Q: The target is a cyclic nucleotide-binding domain-containing protein from Flavobacteriaceae: MYPVLRRHIESIITLTDAEFDEFVSILSVEKFRKDDFIIRQGDLVTKEYYVLEGCIQAYHTSESGDRSVLQFAIEDWWISDFTAFYNETTASLNVRCIEDSVVLGLQKAHLEEFYNRVPKFERFFRIKVTRAFLSLKSRVLSGIDKSGKERYLDFCNSYPNIEKRVPNYQIASYLGIQPQSLSRIRKALHSQV

The starting nanobody is: EVQVVESGGGLVQPGGSLRLSCAASGFTFSISKASIAWYRQAPGNQHERVAIIDPGGNTDYRDSVKGRFTISRDNAKNTGYLQMNSLKSEDTAVYYCATILVPIWNPTGNLFYWGQGTQVTVSS

The predicted pose of the binder on its target:
């Protein structure tokens, strides 16, 4: 059950069948329609989510109504308001489906108890968090050092086929470029092929 | 785009050796940032991970192959290797190489790039 999830975890740690089954036992299947909220700003956040099917965004809406997209997630990816999840604060992000989505929910309390049964999962989640920190630093530096075209190419390499699943303006928001500039970049890359 | 191609499979007698190669191309960055893993599938069985080497050179092996198989990498050539010694009939399978990248812009997922597989047959 869940062979893609198992390969995801086994890229970092080695699992027996019993250890993997123990992890699956603390997951819950949750289904959402397009445009549904998984998390709303202000919610208490108790879970993070693994995407089985679909496409999901995490974004912040300011008091003035401005939206800033912080993350996308497609199949085989995790998403939540991780600050709220780990710090036990209320959500500062909306986590909302771009497509009909099926996810696996993981409660923090169940995960903490699970570590006592299968301690190697602490290494798995530690490495994931370390990679998130490095990724955030790389994204900041990319905004300083790279052109919009370079950032778009890096994005497409990180999110296979995402350009077909997400509206142009949301991608532009995520990359920190104007939607018109992104449209020109996409047209230029298409004609170069 | 990214391509992964295995080679080095074949027919060998029990106790023999083979060296599998995993050539990767089409990366926009060095393979040095990827993990390289070997999986195998025998008829009627699920895929099982045989060996993995991470970007730092740390390795891990399935218990049934420890001491007999050695995974290595040559980042300059964008190539991984699986040295298989003391082969047994139960090692007969199609062997697949995977290169595993962490997306720079969102590290909560993995990108798996698989080869087509290479047959290893150990026949007494």
């Amino acid at each position: 059950m869940y062979p893609v999830l198992r390969r995801h975890i086994e890229s970092i740690i080695t699992l027996t069948d019993a250890e993997f089954d123990e992890f699956v036992s603390i997951l819950s299947v949750e289904k959402f329609r397009k445009d549904d909220f998984i998390i709303r700003q202000g919610d208490l956040v108790t879970k993070e989510y693994y995407v089985l099917e679909g496409c999901i965004q995490a974004y912040h809406t300011s008091e003035s109504g401005d939206r800033s997209v912080l993350q996308f997630a497609i199949e085989d990816w995790w998403i939540s308001d991780f600050t709220a999840f780990y710090n036990e604060t209320t959500a500062s992000l909306n986590v909302r489906c771009i497509e009909d989505s099926v996810v696996l929910g993981l409660q923090k309390a169940h995960l903490e108890e699970f570590y006592n049964r299968v301690p190697k999962f602490e290494r798995f989640f530690r490495i994931k968090v370390t990679r998130a920190f490095l990724s955030l630093k790389s994204r900041v530096l990319s905004g300083i050092d790279k052109s919009g075209k370079e950032r778009y190419l890096d994005f497409c390499n990180s999110y296979p086929n995402i350009e077909k699943r997400v509206p142009n303006y949301q991608i532009a928001s995520y990359l920190g470029i104007q939607p018109q500039s992104l449209s020109r970049i996409r047209k230029a890359l298409h004609s170069q092929v | 785009e990214v391509q992964v191609v295995e080679s080095g499979g074949g027919l060998v007698q029990p106790g023999g050796s083979l060296r599998l190669s995993c050539a990767a191309s089409g990366f926009t960055f060095s393979i040095s940032k990827a993990s390289i893993a070997w999986y195998r599938q025998a008829p009627g069985n699920q895929h099982e991970r045989v060996a993995i080497i991470d970007p730092g050179g740390n390795t891990d092996y399935r218990d049934s192959v420890k001491g007999r198989f050695t995974i290595s990498r040559d980042n300059a050539k964008n190539t991984g290797y699986l040295q298989m010694n003391s082969l047994k009939s139960e090692d007969t399978a199609v062997y697949y190489c995977a290169t595993i990248l962490v997306p720079i812009w969102n590290p909560t997922g993995n990108l798996f790039y698989w080869g087509q597989g290479t047959q290893v047959t150990v026949s007494s």

All structures and binding effects here are predicted from modelled interfaces, not measured.

Does N106->D gain or lose affinity?

A: It gains predicted affinity and becomes the parent. In the binder's CDR3, asparagine hydrogen-bonds to target Y159 and the F72 backbone. Aspartate keeps the Y159 bond and trades the other for bonds to target Q71 and W77, whose donor groups probably suit a carboxylate.

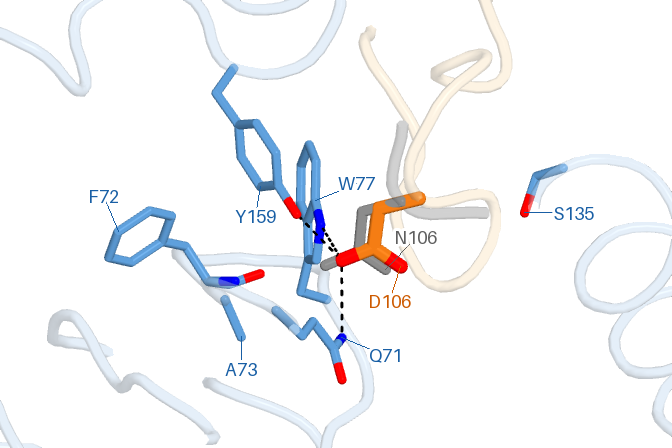
N106->D near target Q71, F72, W77 and Y159, with the old side chain gray, the new orange and target residues blue. Each close-up shows one of several predicted models, with close polar atoms joined by dashes; the text counts only contacts that most of the models share.

Q: Would W105->S/G109->P make the binder better?

A: Probably not; predicted binding is worse. The CDR3 tryptophan lies against target R139, S142, R151, D154, Y174 and L175. Serine loses that packing, proline only grazes target D76, and the pose shifts. Losing the large ring is the likelier cause, though the substitutions come together.

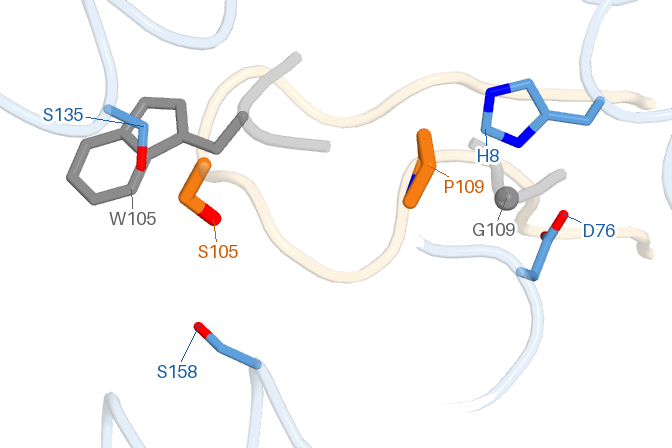
W105->S/G109->P near target H8, D76, S135 and S158, with the old binder laid onto the new pose.

Q: I'm worried D106->R/L111->N might wreck binding. Should I be?

A: Yes, binding is predicted to worsen sharply, with no reliable pose. Arginine reverses the charge facing target Q71, W77 and Y159, while asparagine replaces a CDR3 leucine resting on target W77 and P160. Either could be responsible.

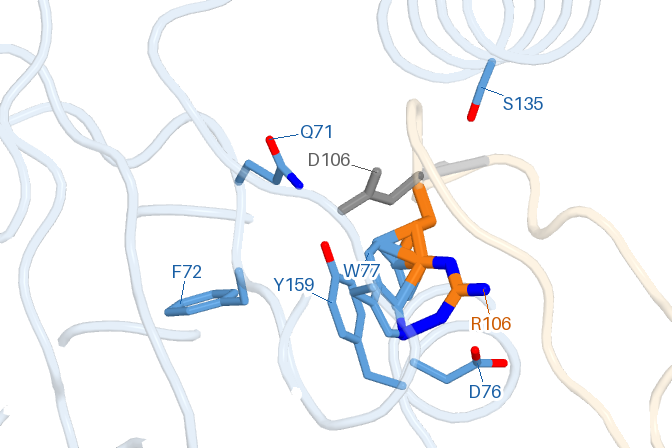
D106->R near target Q71, D76, W77 and Y159.

Q: Does W105->T/T108->S raise or lower affinity?

A: It lowers predicted affinity greatly, and no convincing pose emerges. Binder T108 hydrogen-bonds to target Q71 and the W78 backbone and packs against W78 and F82. Serine retains the hydroxyl but lacks the methyl, so both substitutions plausibly remove packing surface.

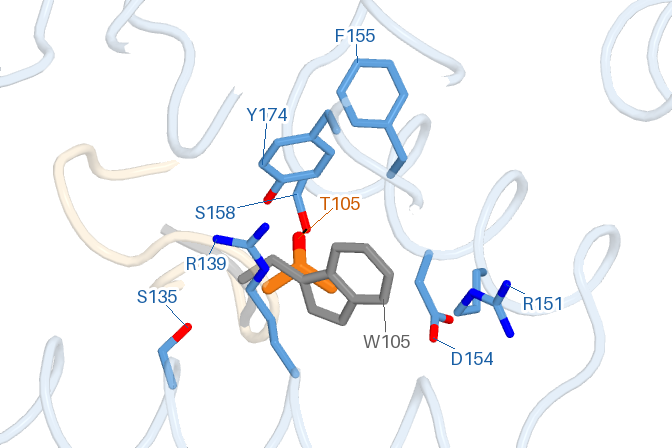
W105->T near target R139, R151, D154 and Y174.

Q: Would P103->N/D106->A be an improvement?

A: Probably not; it looks far worse, with no dependable placement. The CDR3 proline sits against target W77 and S158 and may brace the loop. Asparagine is more flexible, and alanine cannot make the aspartate's side-chain hydrogen bonds.

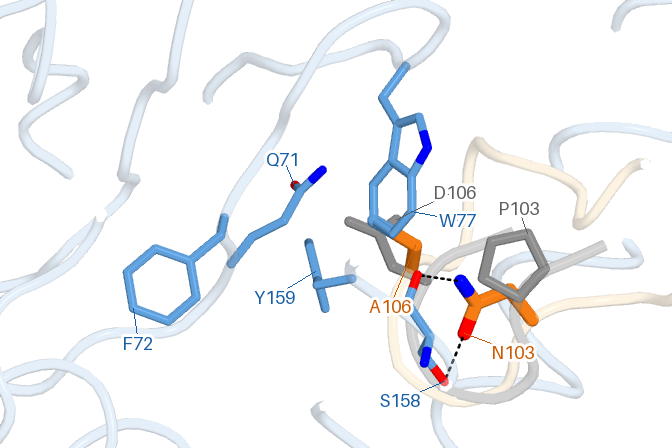
P103->N/D106->A near target Q71, W77, S158 and Y159.

Q: Should I worry about I52->Q/I100->T?

A: Yes, predicted binding falls steeply, and the pose is uncertain. These isoleucines, in CDR2 and CDR3, both rest on S11 in a target helix. Polar replacements may cover that surface poorly.

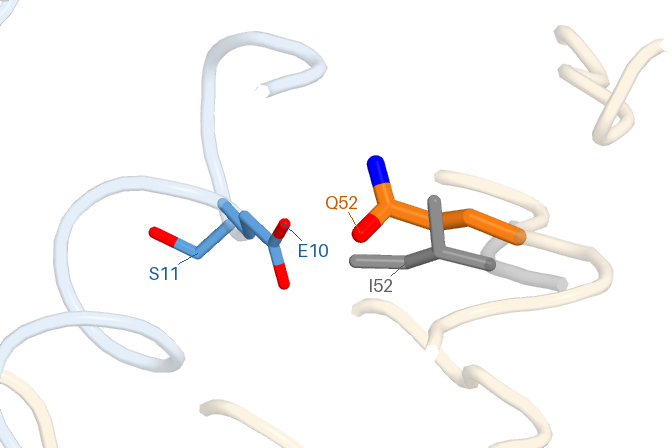
I52->Q near target E10 and S11.

Q: Does I52->H/W105->K gain or lose affinity against the parent?

A: It is expected to lose a great deal, with no settled pose. Histidine puts a polar ring by target S11. Lysine replaces the broad tryptophan with a positive charge near target R139 and R151, which may repel it.

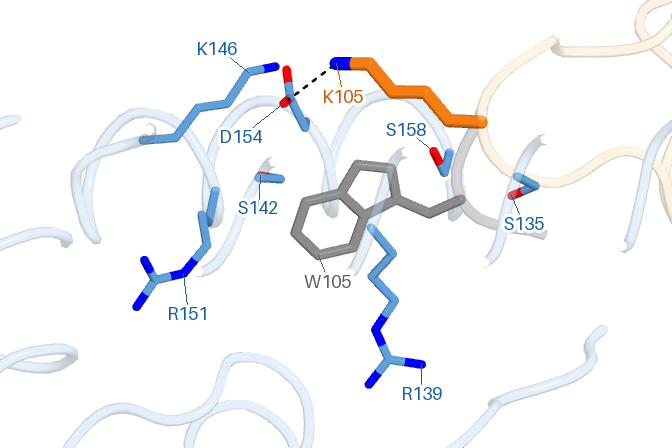
W105->K near target R139, K146, R151 and D154.

Q: Would N110->S help?

A: Probably not; predicted binding looks unchanged, so the parent stays. This CDR3 asparagine hydrogen-bonds to target S11 and the H8 backbone. Serine keeps only the packing against H8, while binder D60 gains packing against target T14. Those hydrogen bonds seem dispensable.

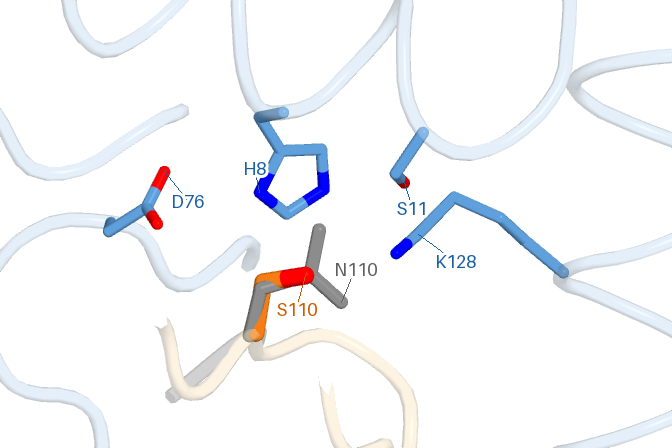
N110->S near target H8, S11, D76 and K128.

Q: Could L101->V/P103->E damage binding?

A: Yes, severe weakening is predicted, without a trustworthy pose. Binder L101 only brushes target N157, so suspicion falls more on replacing the proline beside target W77 with a flexible, charged residue. The pair leaves that unproven.

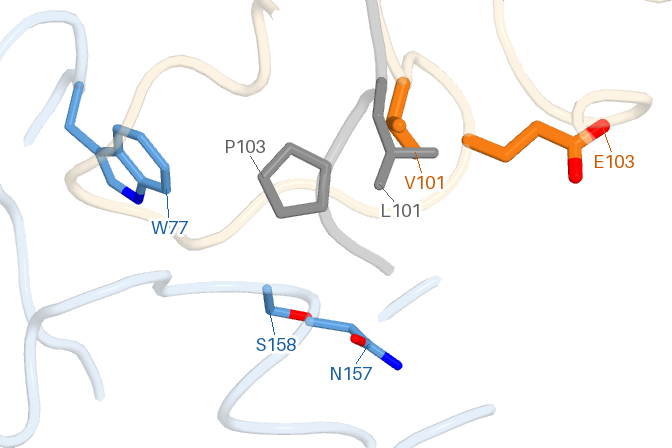
L101->V/P103->E near target W77, N157 and S158, with the variant laid onto the parent's pose.

Q: Which way does D106->L/L111->K move affinity?

A: Far downward in the predictions, leaving the placement unresolved. Leucine's side chain cannot hydrogen-bond to target Q71, W77 or Y159, and lysine brings charge to a nonpolar contact with target W77 and P160. Both look mismatched.

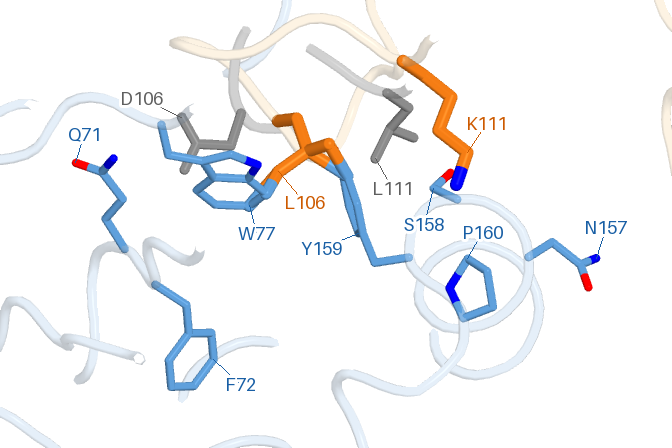
D106->L/L111->K near target Q71, W77, Y159 and P160.

Q: Would T28->S/N110->D make a better binder?

A: Probably, yes; the predicted gain is large, and this becomes the parent. In CDR1, serine loses threonine's hydrogen bond to target N157. Binder D110 bonds to target H8 but not S11, and framework Y39 gains bonds to the target backbone at R7 and S11, although binder R49 and I100 each lose a contact. A negative charge near target K128 may help, but this step isolates neither substitution.

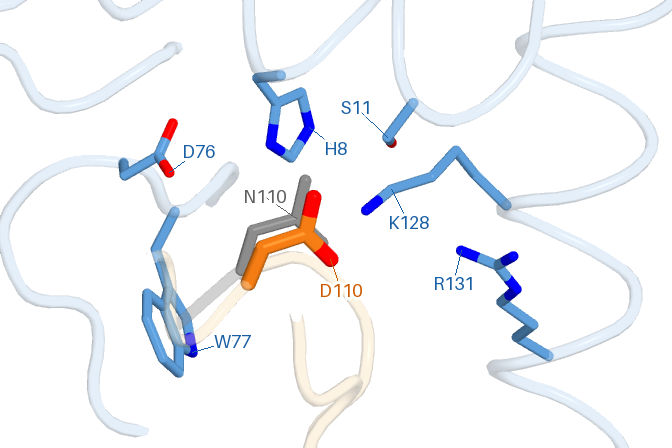
N110->D near target H8, S11, K128 and R131.

Q: I'm worried about F112->I. Should I be?

A: Yes, modelled binding is much worse, with no reliable pose. This CDR3 phenylalanine lies against target R7. An aromatic face suits arginine's flat, charged group, and branched isoleucine probably cannot supply the same fit.

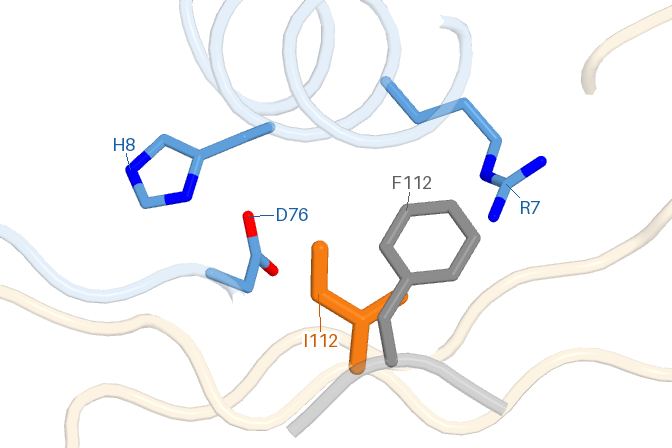
F112->I near target R7, H8 and D76.

Q: Does I104->P/P107->A gain or lose affinity?

A: It gains predicted affinity and is carried forward. Within CDR3, P104 packs against target N157 and S158, where isoleucine made little contact. A107 gives up proline's packing against target A132 and S135 but adds a backbone hydrogen bond to S135, plausibly because alanine has the backbone NH that proline lacks. Binder H47 also gains contact with target R7, and binder W105 with target F155.

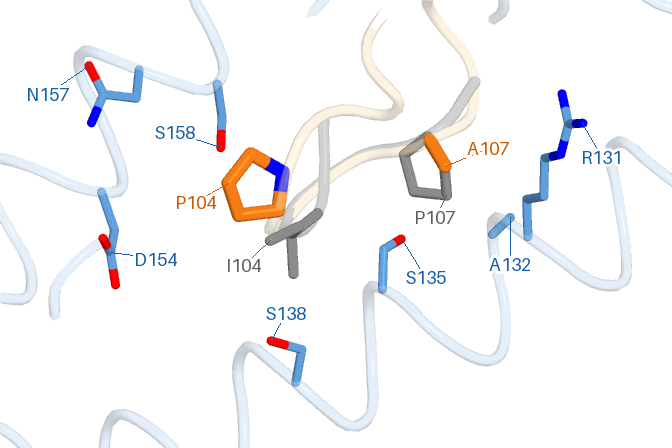
I104->P/P107->A near target R131, S135, N157 and S158.

Q: Would G109->H/D110->R improve on that?

A: Probably not; it looks far worse and has no convincing pose. In the parent, D110 now forms a salt bridge with target K128, which arginine would likely repel. Histidine may also crowd the space that glycine occupies beside target H8, D76 and W77.

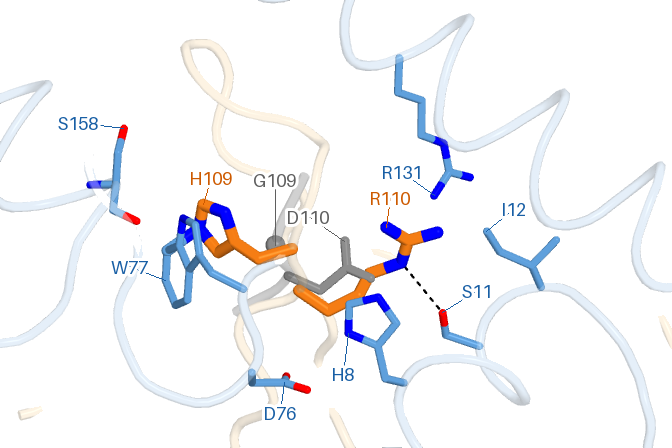
G109->H/D110->R near target H8, S11, D76 and W77.

Q: Is D60->N/I100->T a risk to binding?

A: Yes, a large loss is predicted. The local contacts don't explain it: N60 in CDR2 gains a hydrogen bond to target T14, and either residue at 100 just skims target S11. Binder Y39 loses its hold on target R7 and S11, suggesting an indirect effect.

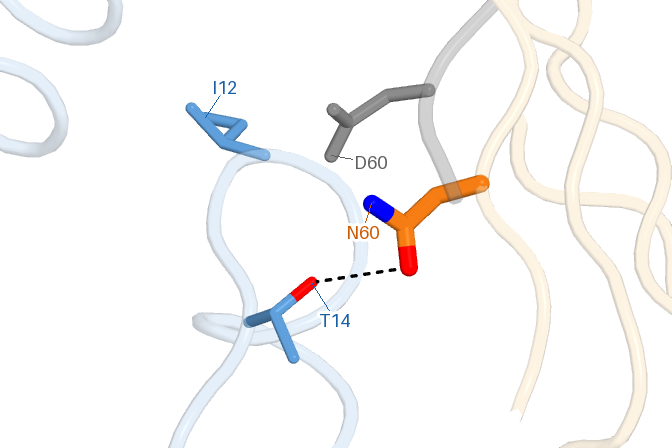
D60->N near target I12 and T14.

Q: Does I52->N strengthen or weaken binding?

A: It weakens predicted binding greatly. Isoleucine rests on target S11, whereas asparagine finds no lasting contact. Framework Y39 also loses its bonds to the target backbone, and binder Q46 its bond to target R6. Nonpolar packing here may keep the framework seated against that helix.

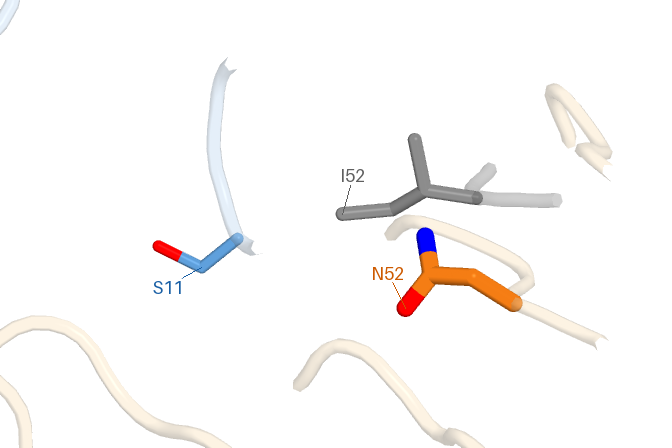
I52->N near target S11.

Q: Would P104->I make the binder better?

A: Probably not; predicted affinity is about the same, and the parent stays. Isoleucine exchanges packing against target N157 and S158 for packing against D154 and a backbone hydrogen bond to S138. Since restoring it changes little, P107->A probably accounts for the earlier paired gain.

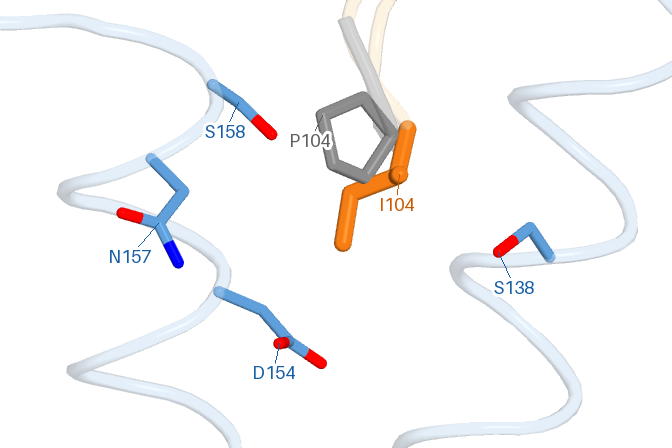
P104->I near target S138, D154, N157 and S158.

Q: Which design comes out best overall?

A: The one carrying T28->S/I104->P/N106->D/P107->A/N110->D, with a confidently modelled interface and far better predicted binding than the start: EVQVVESGGGLVQPGGSLRLSCAASGFSFSISKASIAWYRQAPGNQHERVAIIDPGGNTDYRDSVKGRFTISRDNAKNTGYLQMNSLKSEDTAVYYCATILVPPWDATGDLFYWGQGTQVTVSS

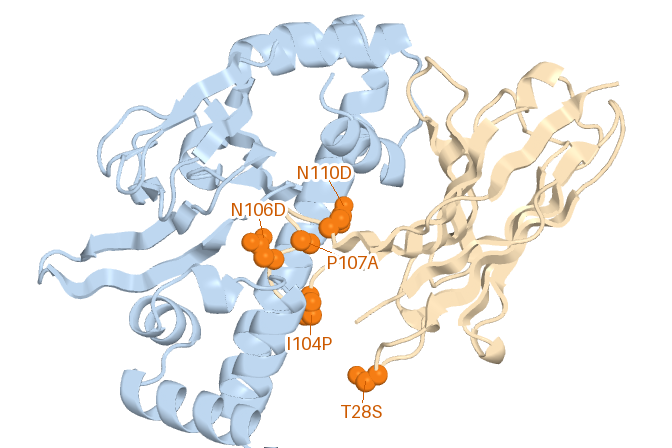
The final complex, with the target pale blue, the binder pale orange and side chains differing from the start as orange spheres.

Q: What does this target want from a binder?

A: The predictions favor a CDR3 combining broad packing with well-placed acids: W105 against target R139, R151 and Y174, D106 bonding to target Q71, W77 and Y159, and D110 beside target K128. They also favor alanine at 107 for backbone bonding to target S135, aromatic F112 against target R7, and nonpolar I52 against target S11, with framework Y39 bonding to the same helix.

Binder position 104 accepts proline or isoleucine. Binder I100, P103, T108, G109 and L111 look worth keeping, although, as for W105, the evidence comes only from paired substitutions. The predictions argue against shrinking the aromatic residues, making position 52 polar, removing hydrogen-bond acceptors at 106, or placing positive charge at 105, 106 or 110.